The target is antibiotic biosynthesis monooxygenase from Mesorhizobium.

Target sequence: MSKINQTVNGGSVFRVDKFVVPAGAREEILAKVRTTHELLRLQHGFVQDFLLEQFSGPGEFNLVTIVEWESQAAVDNVVPIVKDAHER

Starting nanobody, numbered sequentially along the chain: QVKLEESGGGLVQAGRSLRLSCAASEHLLLFSEMGWFRQAPGKERESVAVIDTTGGSTSYADSVKGRFTISRDNAKKTLYLQMNSLKPEDTAVYYCAADERLFGGAYSWGQGTQVTVSS

Folding the sequences together gives this model.
């Protein structure tokens, strides 16, 4: 089961993804994240996004991405759009 | 939709082994969850084995525990299902499935590979 945390009913919804990205995959993973987040910023209900990298220090995860949406409905509406774009 | 392509199915005698492969079009870290499902004629599709790609934890259907092992190879972008001690009841079309981390919510599915176990 994914470790994605969401707030439902009555407020903003946050999608959080946490990665342990090996050095050899960094560019591939970041390219996909940036492309996807660029698409998300154009969607209705988007509020803001964050891409957080840890370059030094202890920690289990070295990449965390966060996207805030106005509602769960906004998130649900965006899922098919992102899946279609990833197919193109 | 991410592309998933299964291979390795076929006809096999009971008691023998097969290994299924699923080649993905994206790095496996981009999925939150991947798994193998199967559908026998006249039955609903059922979960066989699932792996959480963030924590690496696995779960199996009771009917396959101890016989089947799910694993992955990130360098090859490939998910595997090692199927040992096969039984005629394992006969089904086996599907690879994955849920994307960056706005999943539904599995993407492969086309399936037939596994037929004869007695």
């Amino acid at each position: 089961m994914s470790k994605i945390n969401q707030t439902v009913n009555g407020g903003s919804v946050f999608r959080v993804d946490k990665f342990v990205v090996p050095a050899g995959a960094r560019e591939e993973i970041l390219a996909k994240v940036r492309t996807t987040h660029e698409l998300l910023r154009l969607q209705h209900g988007f509020v803001q996004d964050f891409l957080l990298e840890q370059f030094s220090g202890p920690g289990e995860f070295n990449l965390v991405t966060i996207v805030e949406w106005e509602s769960q409905a906004a998130v649900d509406n965006v899922v098919p759009i992102v899946k279609d774009a990833h197919e193109r | 939709q991410v592309k998933l392509e299964e291979s390795g199915g076929g006809l096999v005698q009971a008691g023998r082994s097969l290994r299924l492969s699923c080649a993905a079009s994206e790095h496996l870290l981009l999925f939150s969850e991947m798994g193998w499902f199967r559908q026998a004629p006249g039955k609903e599709r059922e979960s066989v084995a699932v792996i959480d790609t963030t924590g690496g934890s696995t779960s199996y259907a009771d009917s396959v525990k101890g016989r089947f092992t799910i694993s992955r190879d990130n360098a090859k972008k490939t998910l595997y299902l090692q199927m040992n001690s096969l039984k005629p009841e394992d006969t089904a079309v086996y599907y690879c499935a994955a849920d994307e981390r960056l706005f999943g919510g539904a599995y993407s599915w492969g086309q399936g590979t037939q596994v037929t176990v004869s007695s």

All structures and binding outcomes described here are computational predictions, not measurements.

## Variant 1

Together, the CDR3 mutations E100W, R101K and A106Y are expected to help. W100 rests against target H86, where glutamate made a hydrogen bond. Y106 packs against target K83, which alanine only grazed, and hydrogen-bonds to H86. K101 preserves the arginine's contacts with target F19 and the K18 backbone. Aromatic coverage of the target helix plausibly explains the gain, although no mutation is isolated. This variant becomes the current lead.

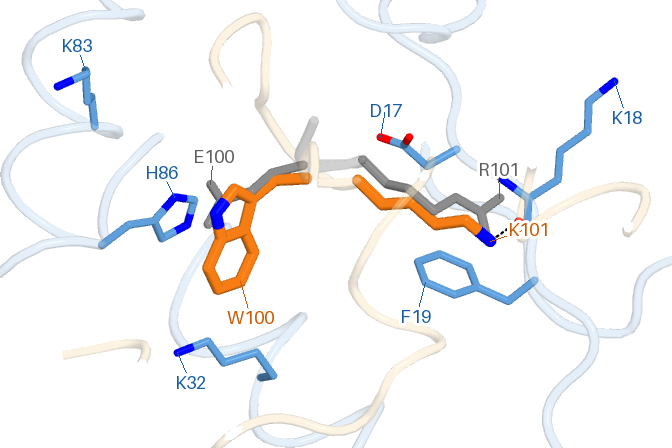
R101K and E100W near target K18, F19 and H86, with old side chains gray, new ones orange and target residues blue. These views use one predicted model apiece and draw its polar contacts as dashes; some don't hold up in repeat predictions, and the text doesn't count them.

## Variant 2

K101S, G104I and G105D, all in CDR3, are expected to hurt severely. The binder cannot be placed reliably, so its new contacts are unknown. Serine may be too short to replace lysine against target F19, and losing the glycines may restrict the loop's shape.

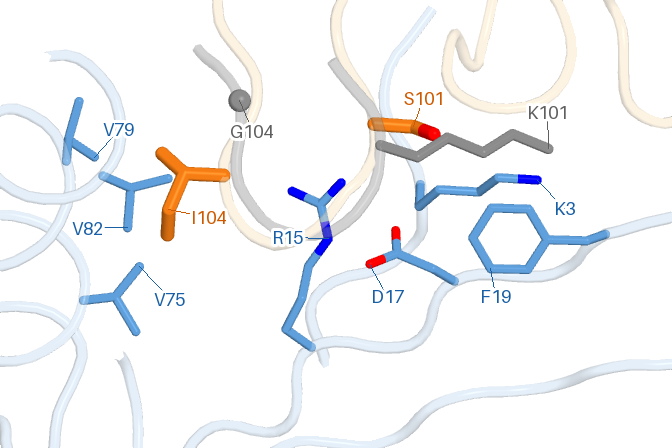
K101S and G104I, with target R15, D17, F19 and V79.

## Variant 3

Combining L30M in CDR1, G55D in CDR2 and D99E in CDR3 is expected to help. The contacts do not show why. M30 lies against target I29 and K32 as leucine did, and neither D55 nor E99 touches the target consistently. Binder L29 gains contact with target I29, while framework K77 loses its salt bridge to target E28. All three mutations pass into the current lead.

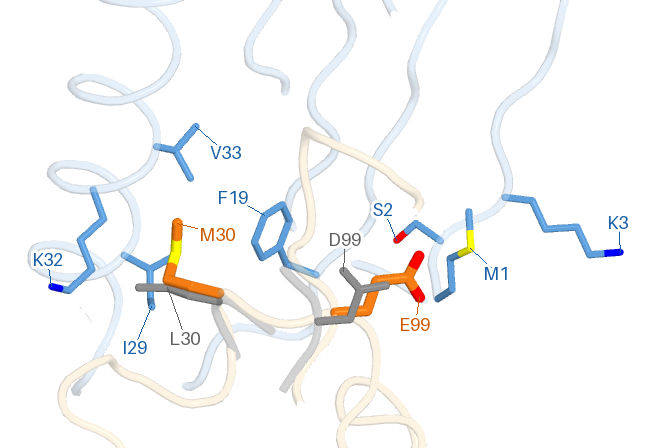
L30M and D99E, with target S2, K3, I29 and K32.

## Variant 4

E26K in CDR1, with L102I and Y106A in CDR3, is expected to hurt greatly, and no dependable binding arrangement emerges. In the current lead, E26 forms a salt bridge with target K32, so lysine there may be repelled. Alanine also removes the ring that covered target K83, and isoleucine branches close to a backbone that hydrogen-bonded to target D17. Any of these could contribute.

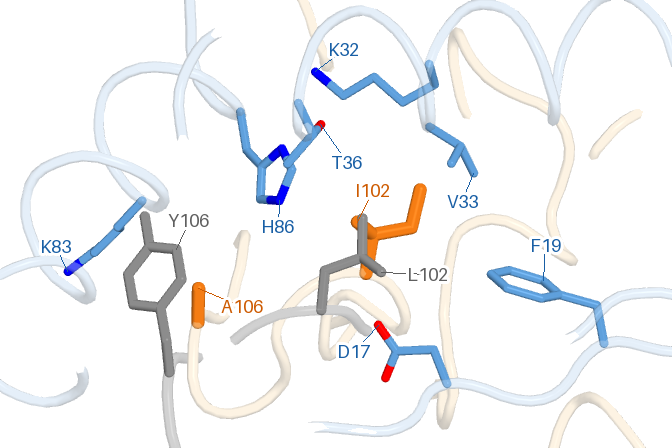
L102I and Y106A, with target D17, F19, T36 and K83.

## Variant 5

The CDR1 mutations L29N and M30K, joined by T54F in CDR2, are expected to hurt. Both CDR1 positions leave target I29, the binder shifts, and its E26 separates from target K32. F54 keeps the threonine's contacts with target V20 and F61 and adds K18 and E60. That wider contact apparently cannot offset the loss of nonpolar packing by CDR1.

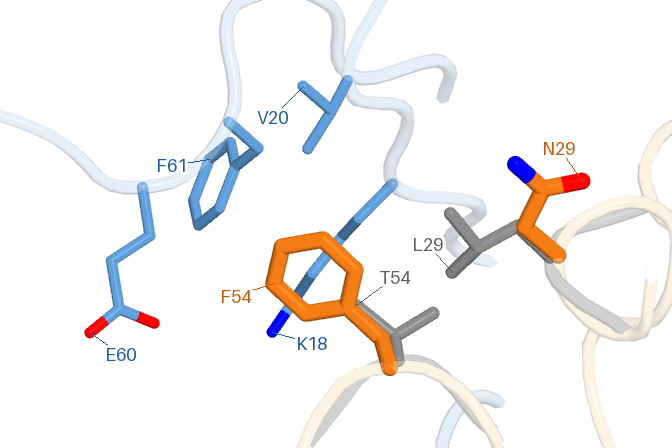
T54F and L29N near target K18, V20, E60 and F61, with the earlier binder superimposed on the variant's pose.

## Variant 6

E26G and L29M in CDR1, plus L102E in CDR3, are expected to hurt. Glycine gives up the salt bridge to target K32, although M29 extends to target V21 and P22. E102 gains hydrogen bonds to target R15, H37 and T65, but places a carboxylate beside the target's acidic D17 and nonpolar F19. Burying that charge may cost more than the bonds return.

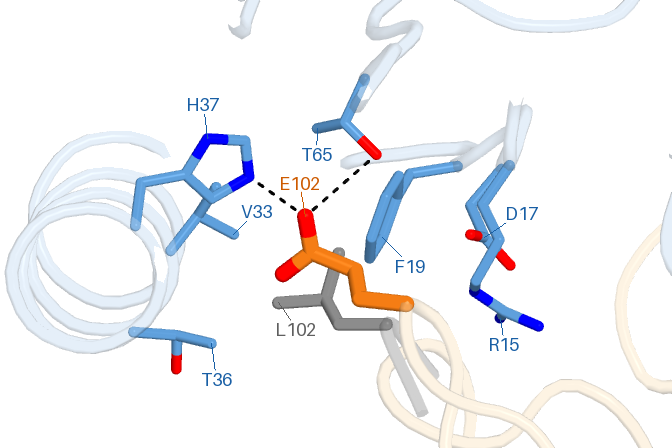
L102E among target R15, D17, F19, H37 and T65.

## Variant 7

L29E in CDR1, with K101A and Y106K in CDR3, is expected to hurt substantially. Binder residue 29 moves from target I29 to P22. A101 still touches target F19 but loses D17 and the hydrogen bond to the K18 backbone. K106 remains against target K83, setting a positive charge beside another, which is probably a poor substitute for aromatic packing.

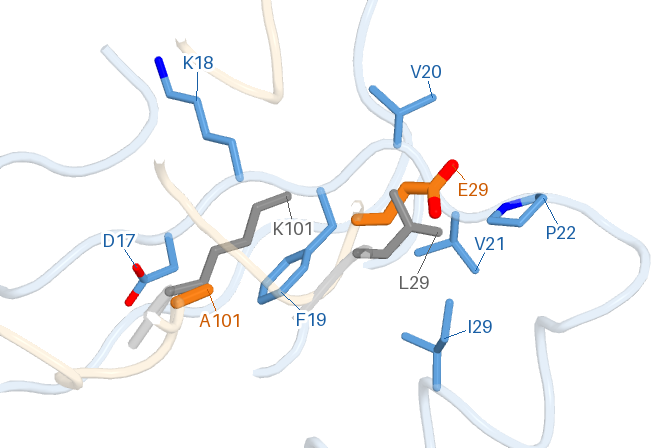
K101A and L29E, with target K18, F19, P22 and I29.

## Variant 8

Introducing L29K in CDR1 alongside G104I and Y106F in CDR3 is expected to hurt badly. The complex is too uncertain for contacts to be read. Lysine brings charge to a position that faced nonpolar target I29, isoleucine adds bulk near target R15, and phenylalanine lacks the tyrosine hydroxyl. Their effects cannot be separated.

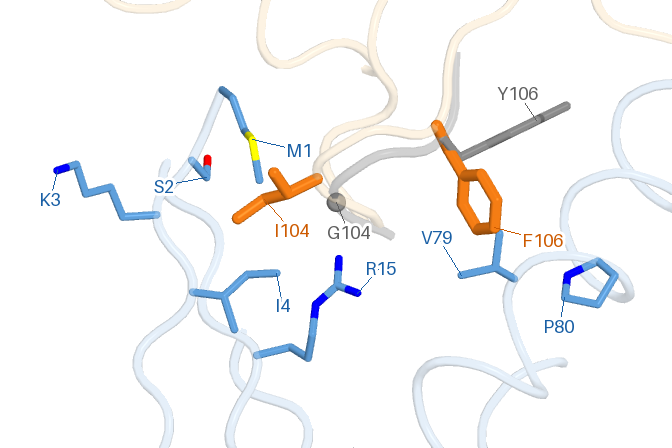
Y106F and G104I overlaid on the current lead's pose, near target K3, R15 and V79.

## Variant 9

On its own, the CDR3 mutation L102F is expected to help. Phenylalanine retains packing against target F19 and T36, and trades side-chain contact with target D17 and T65 for H37. Its backbone now hydrogen-bonds to target R15 as well as D17. The larger, flat ring seems to suit this space between strand and helix. Binder D52 also gains a salt bridge to target K3, and the variant becomes the current lead.

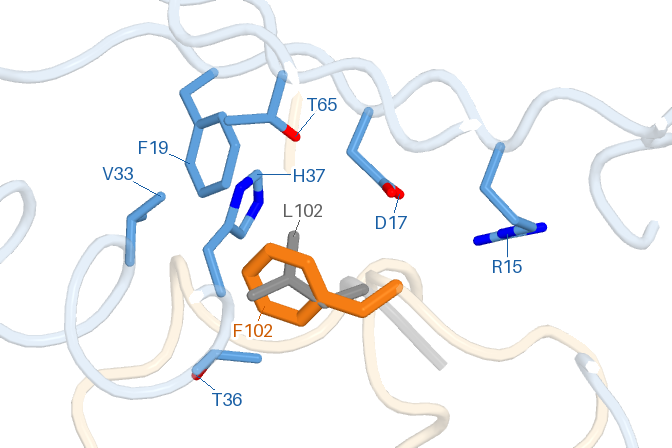
L102F among target R15, D17, F19, T36 and H37.

## Variant 10

L29I in CDR1, D52R in CDR2 and F103L in CDR3 are together expected to hurt. The new isoleucine keeps the contacts with target V21 and I29, but arginine forfeits the salt bridge to target K3. L103 stays on target V78 and V82, leaving L40 for W69, V75 and V79. The charge reversal, the altered fit in this hydrophobic pocket, or both may be responsible.

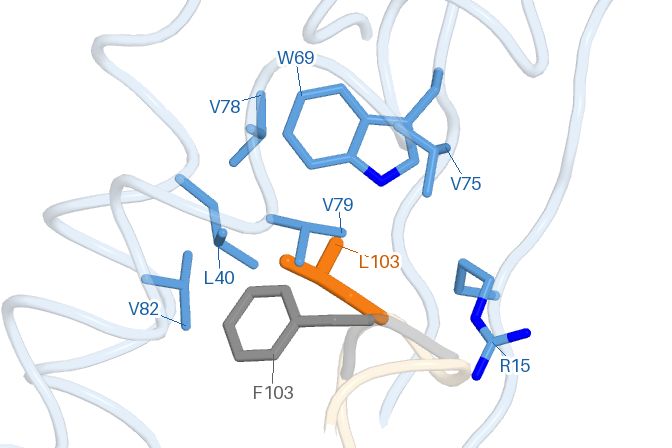
F103L among target L40, W69, V75, V78, V79 and V82.

## Variant 11

Little change is expected from E33H in CDR1 combined with F102L and G105N in CDR3. Leucine again contacts target T65 in place of H37, and the backbone bond to target R15 disappears. Binder H33 makes no lasting contact, and N105 only brushes target V79. Given the earlier benefit of phenylalanine, another mutation may compensate, but the contacts do not establish this. The current lead is retained.

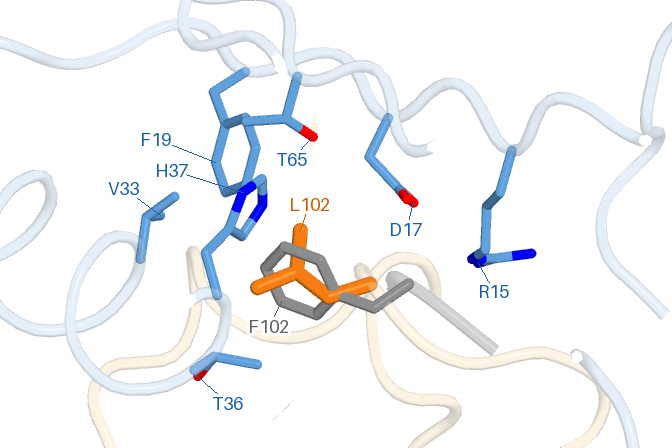
F102L among target R15, D17, F19, H37 and T65.

## Variant 12

Alone, E33H in CDR1 is expected to neither help nor hurt. Glutamate only skimmed target M1, and histidine has no persistent partner, consistent with a peripheral position. The salt bridge between binder D52 and target K3 is lost without evident cost, suggesting that it is dispensable. The mutation is not carried forward.

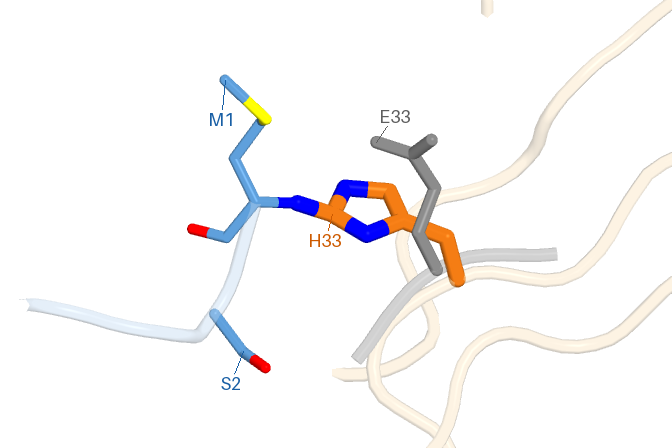
E33H beside target M1 and S2.

## Variant 13

E26Q in CDR1, with W100Y and F102R in CDR3, is expected to hurt severely, leaving the binder without a reliable placement. Glutamine cannot form the salt bridge to target K32, and tyrosine offers target H86 a smaller ring. Arginine would put charge into the site lined by target F19, T36 and H37, which may prefer a nonpolar occupant.

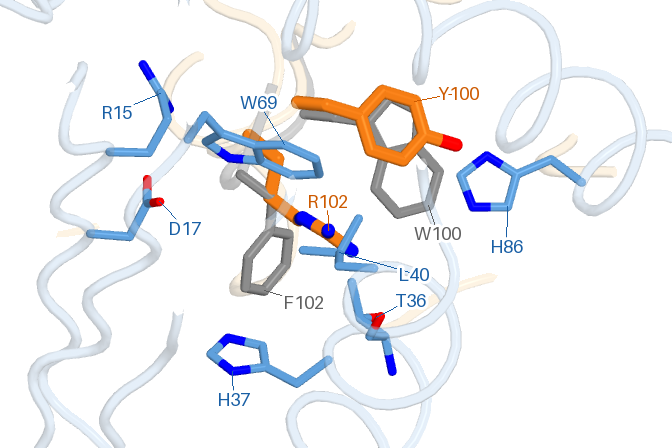
F102R and W100Y overlaid on the current lead's pose, near target D17, T36, H37 and H86.

## Variant 14

The single CDR3 mutation Y106E is expected to hurt greatly. Tyrosine lay across target V79, V82, K83 and H86 and hydrogen-bonded to H86, whereas glutamate retains only V79. No salt bridge to K83 appears, despite the opposite charges. This helix face therefore seems to favor a broad ring over a complementary charge.

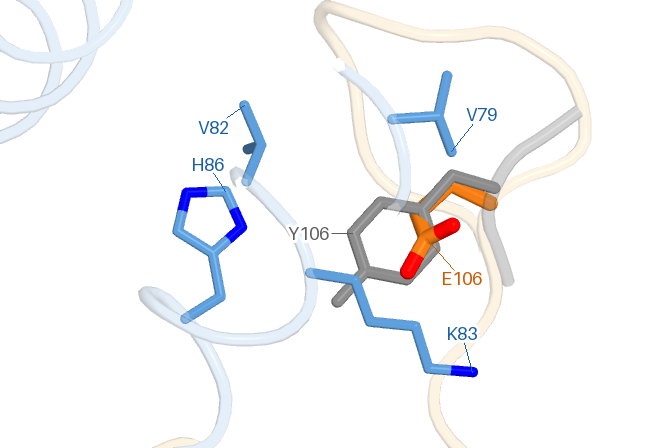
Y106E beside target V79, V82, K83 and H86.

## Variant 15

Restoring the starting CDR3 residue through E99D is expected to hurt considerably. Direct contacts explain little, since glutamate only grazed target S2 and aspartate has no stable partner. Elsewhere, binder V2 loses its packing and backbone hydrogen bond with target H86, and binder Y106 leaves target V82. The longer side chain may support the interface indirectly, which would also fit the gain in variant 3.

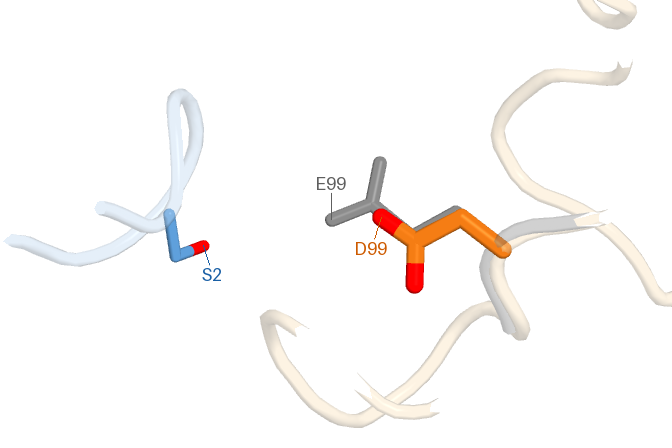
E99D beside target S2.

## Variant 16

E26Y and L29V in CDR1, with T54W in CDR2, are expected to hurt heavily. Y26 touches target E28 and K32 but makes no salt bridge, and V29 exchanges target V21 for F19. W54 spreads over target K18, F19, V20 and N62, sacrificing the threonine's hydrogen bond to the K18 backbone. Binder V2 also leaves target H86. Added bulk appears not to replace these polar interactions.

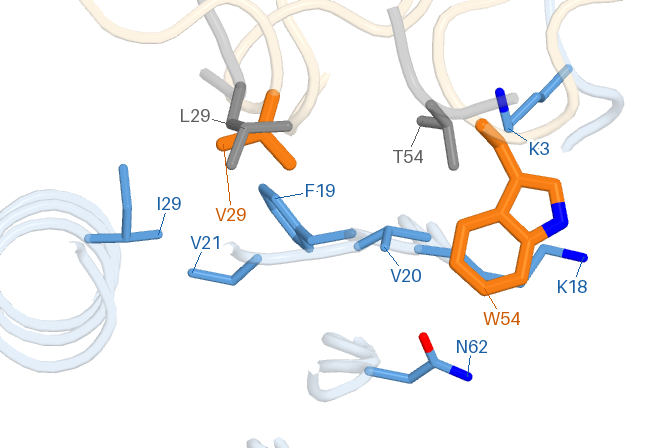
T54W and L29V, with target K18, F19, V20, I29 and N62.

## Variant 17

E99G in CDR3 is expected to hurt sharply. Glycine removes only a glancing contact with target S2, yet the binder shifts and its D52 parts from target K3. Losing that bridge was harmless in variant 12, so it is an unlikely cause. As with aspartate, the result suggests that E99 helps hold the loop in position.

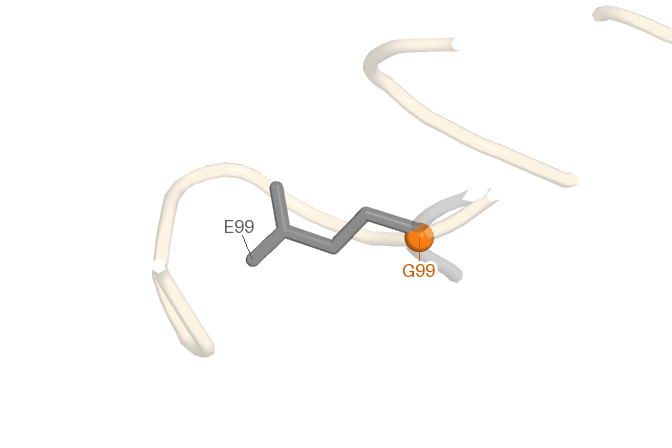
E99G, with the earlier binder superimposed on the variant's pose.

## Variant 18

Together, S32F in CDR1, D52G in CDR2 and Y106K in CDR3 are expected to hurt severely. No trustworthy complex is predicted. Binder S32 and D52 both engaged target K3, where phenylalanine may crowd and glycine offers no charge. Losing the Y106 ring beside target K83 could be sufficient, given variant 14.

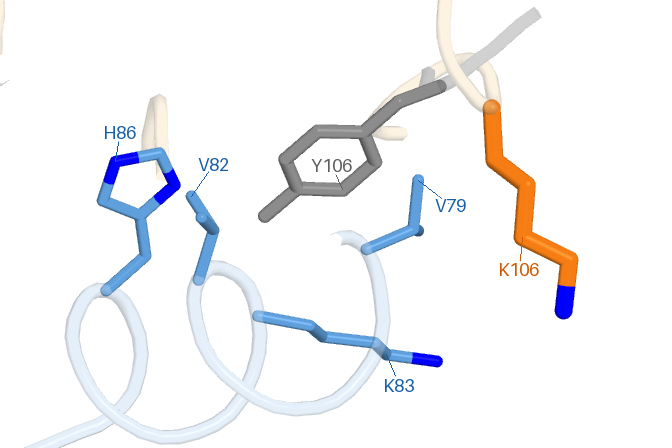
Y106K overlaid on the current lead's pose, beside target V79, V82, K83 and H86.

## Variant 19

The CDR3 mutation G104R is expected to hurt greatly. Glycine scarcely reached target R15, while arginine forms a salt bridge with target D17 and a hydrogen bond to the target K3 backbone. However, binder V2 detaches from target H86, and binder D52 loses its salt bridge. A large side chain here may disturb how the binder sits, consistent with both variants containing G104I.

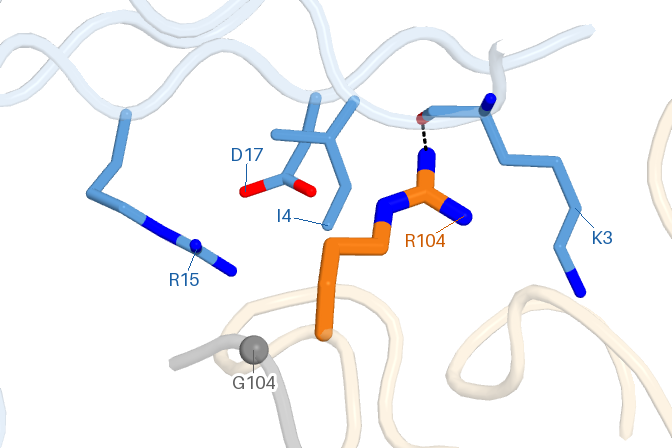
G104R near target K3, I4, R15 and D17.

## Final design

Variant 9 is the best design overall, carrying L30M, G55D, D99E, E100W, R101K, L102F and A106Y. It is predicted to bind far better than the starting nanobody, with a confidently modelled interface.

Final sequence: QVKLEESGGGLVQAGRSLRLSCAASEHLLMFSEMGWFRQAPGKERESVAVIDTTDGSTSYADSVKGRFTISRDNAKKTLYLQMNSLKPEDTAVYYCAAEWKFFGGYYSWGQGTQVTVSS

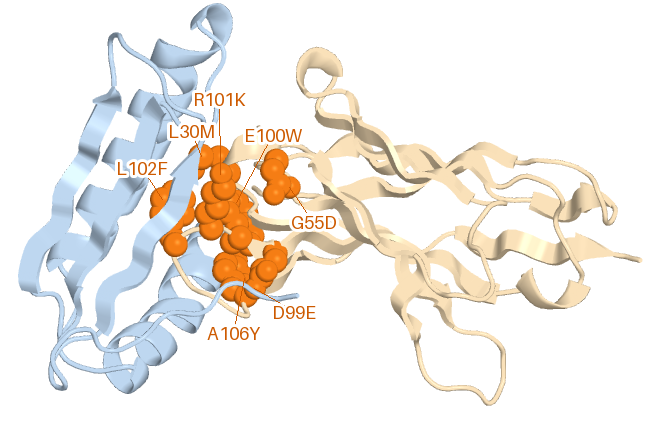
The final complex, with the target pale blue, the binder pale orange and side chains that differ from the start as orange spheres.

## What the predictions favor

The predictions favor an aromatic CDR3 that spans the target's strand and helices. Binder F102 fits against target F19, T36 and H37, with backbone bonds to R15 and D17, although leucine is tolerated. F103 occupies the hydrophobic pocket at target L40, V78 and V82. W100 and Y106 meet target H86, and the tyrosine also covers V79, V82 and K83. Position 101 appears to need a long hydrogen-bond donor, such as lysine or arginine, to reach the target K18 backbone.

Outside CDR3, the evidence comes mostly from combined mutations. It favors an acidic residue at binder position 26 opposite target K32, nonpolar residues at 29 and 30 along the same helix, and a small hydrogen-bonding residue at 54. The backbone bond from binder V2 to target H86 also seems worth preserving.

The predictions argue against charge at binder positions 102 and 106, polar replacements at 29 and 30, bulk at G104, and shortening E99. The last two positions hardly touch the target, yet a single mutation at either sharply weakens predicted binding.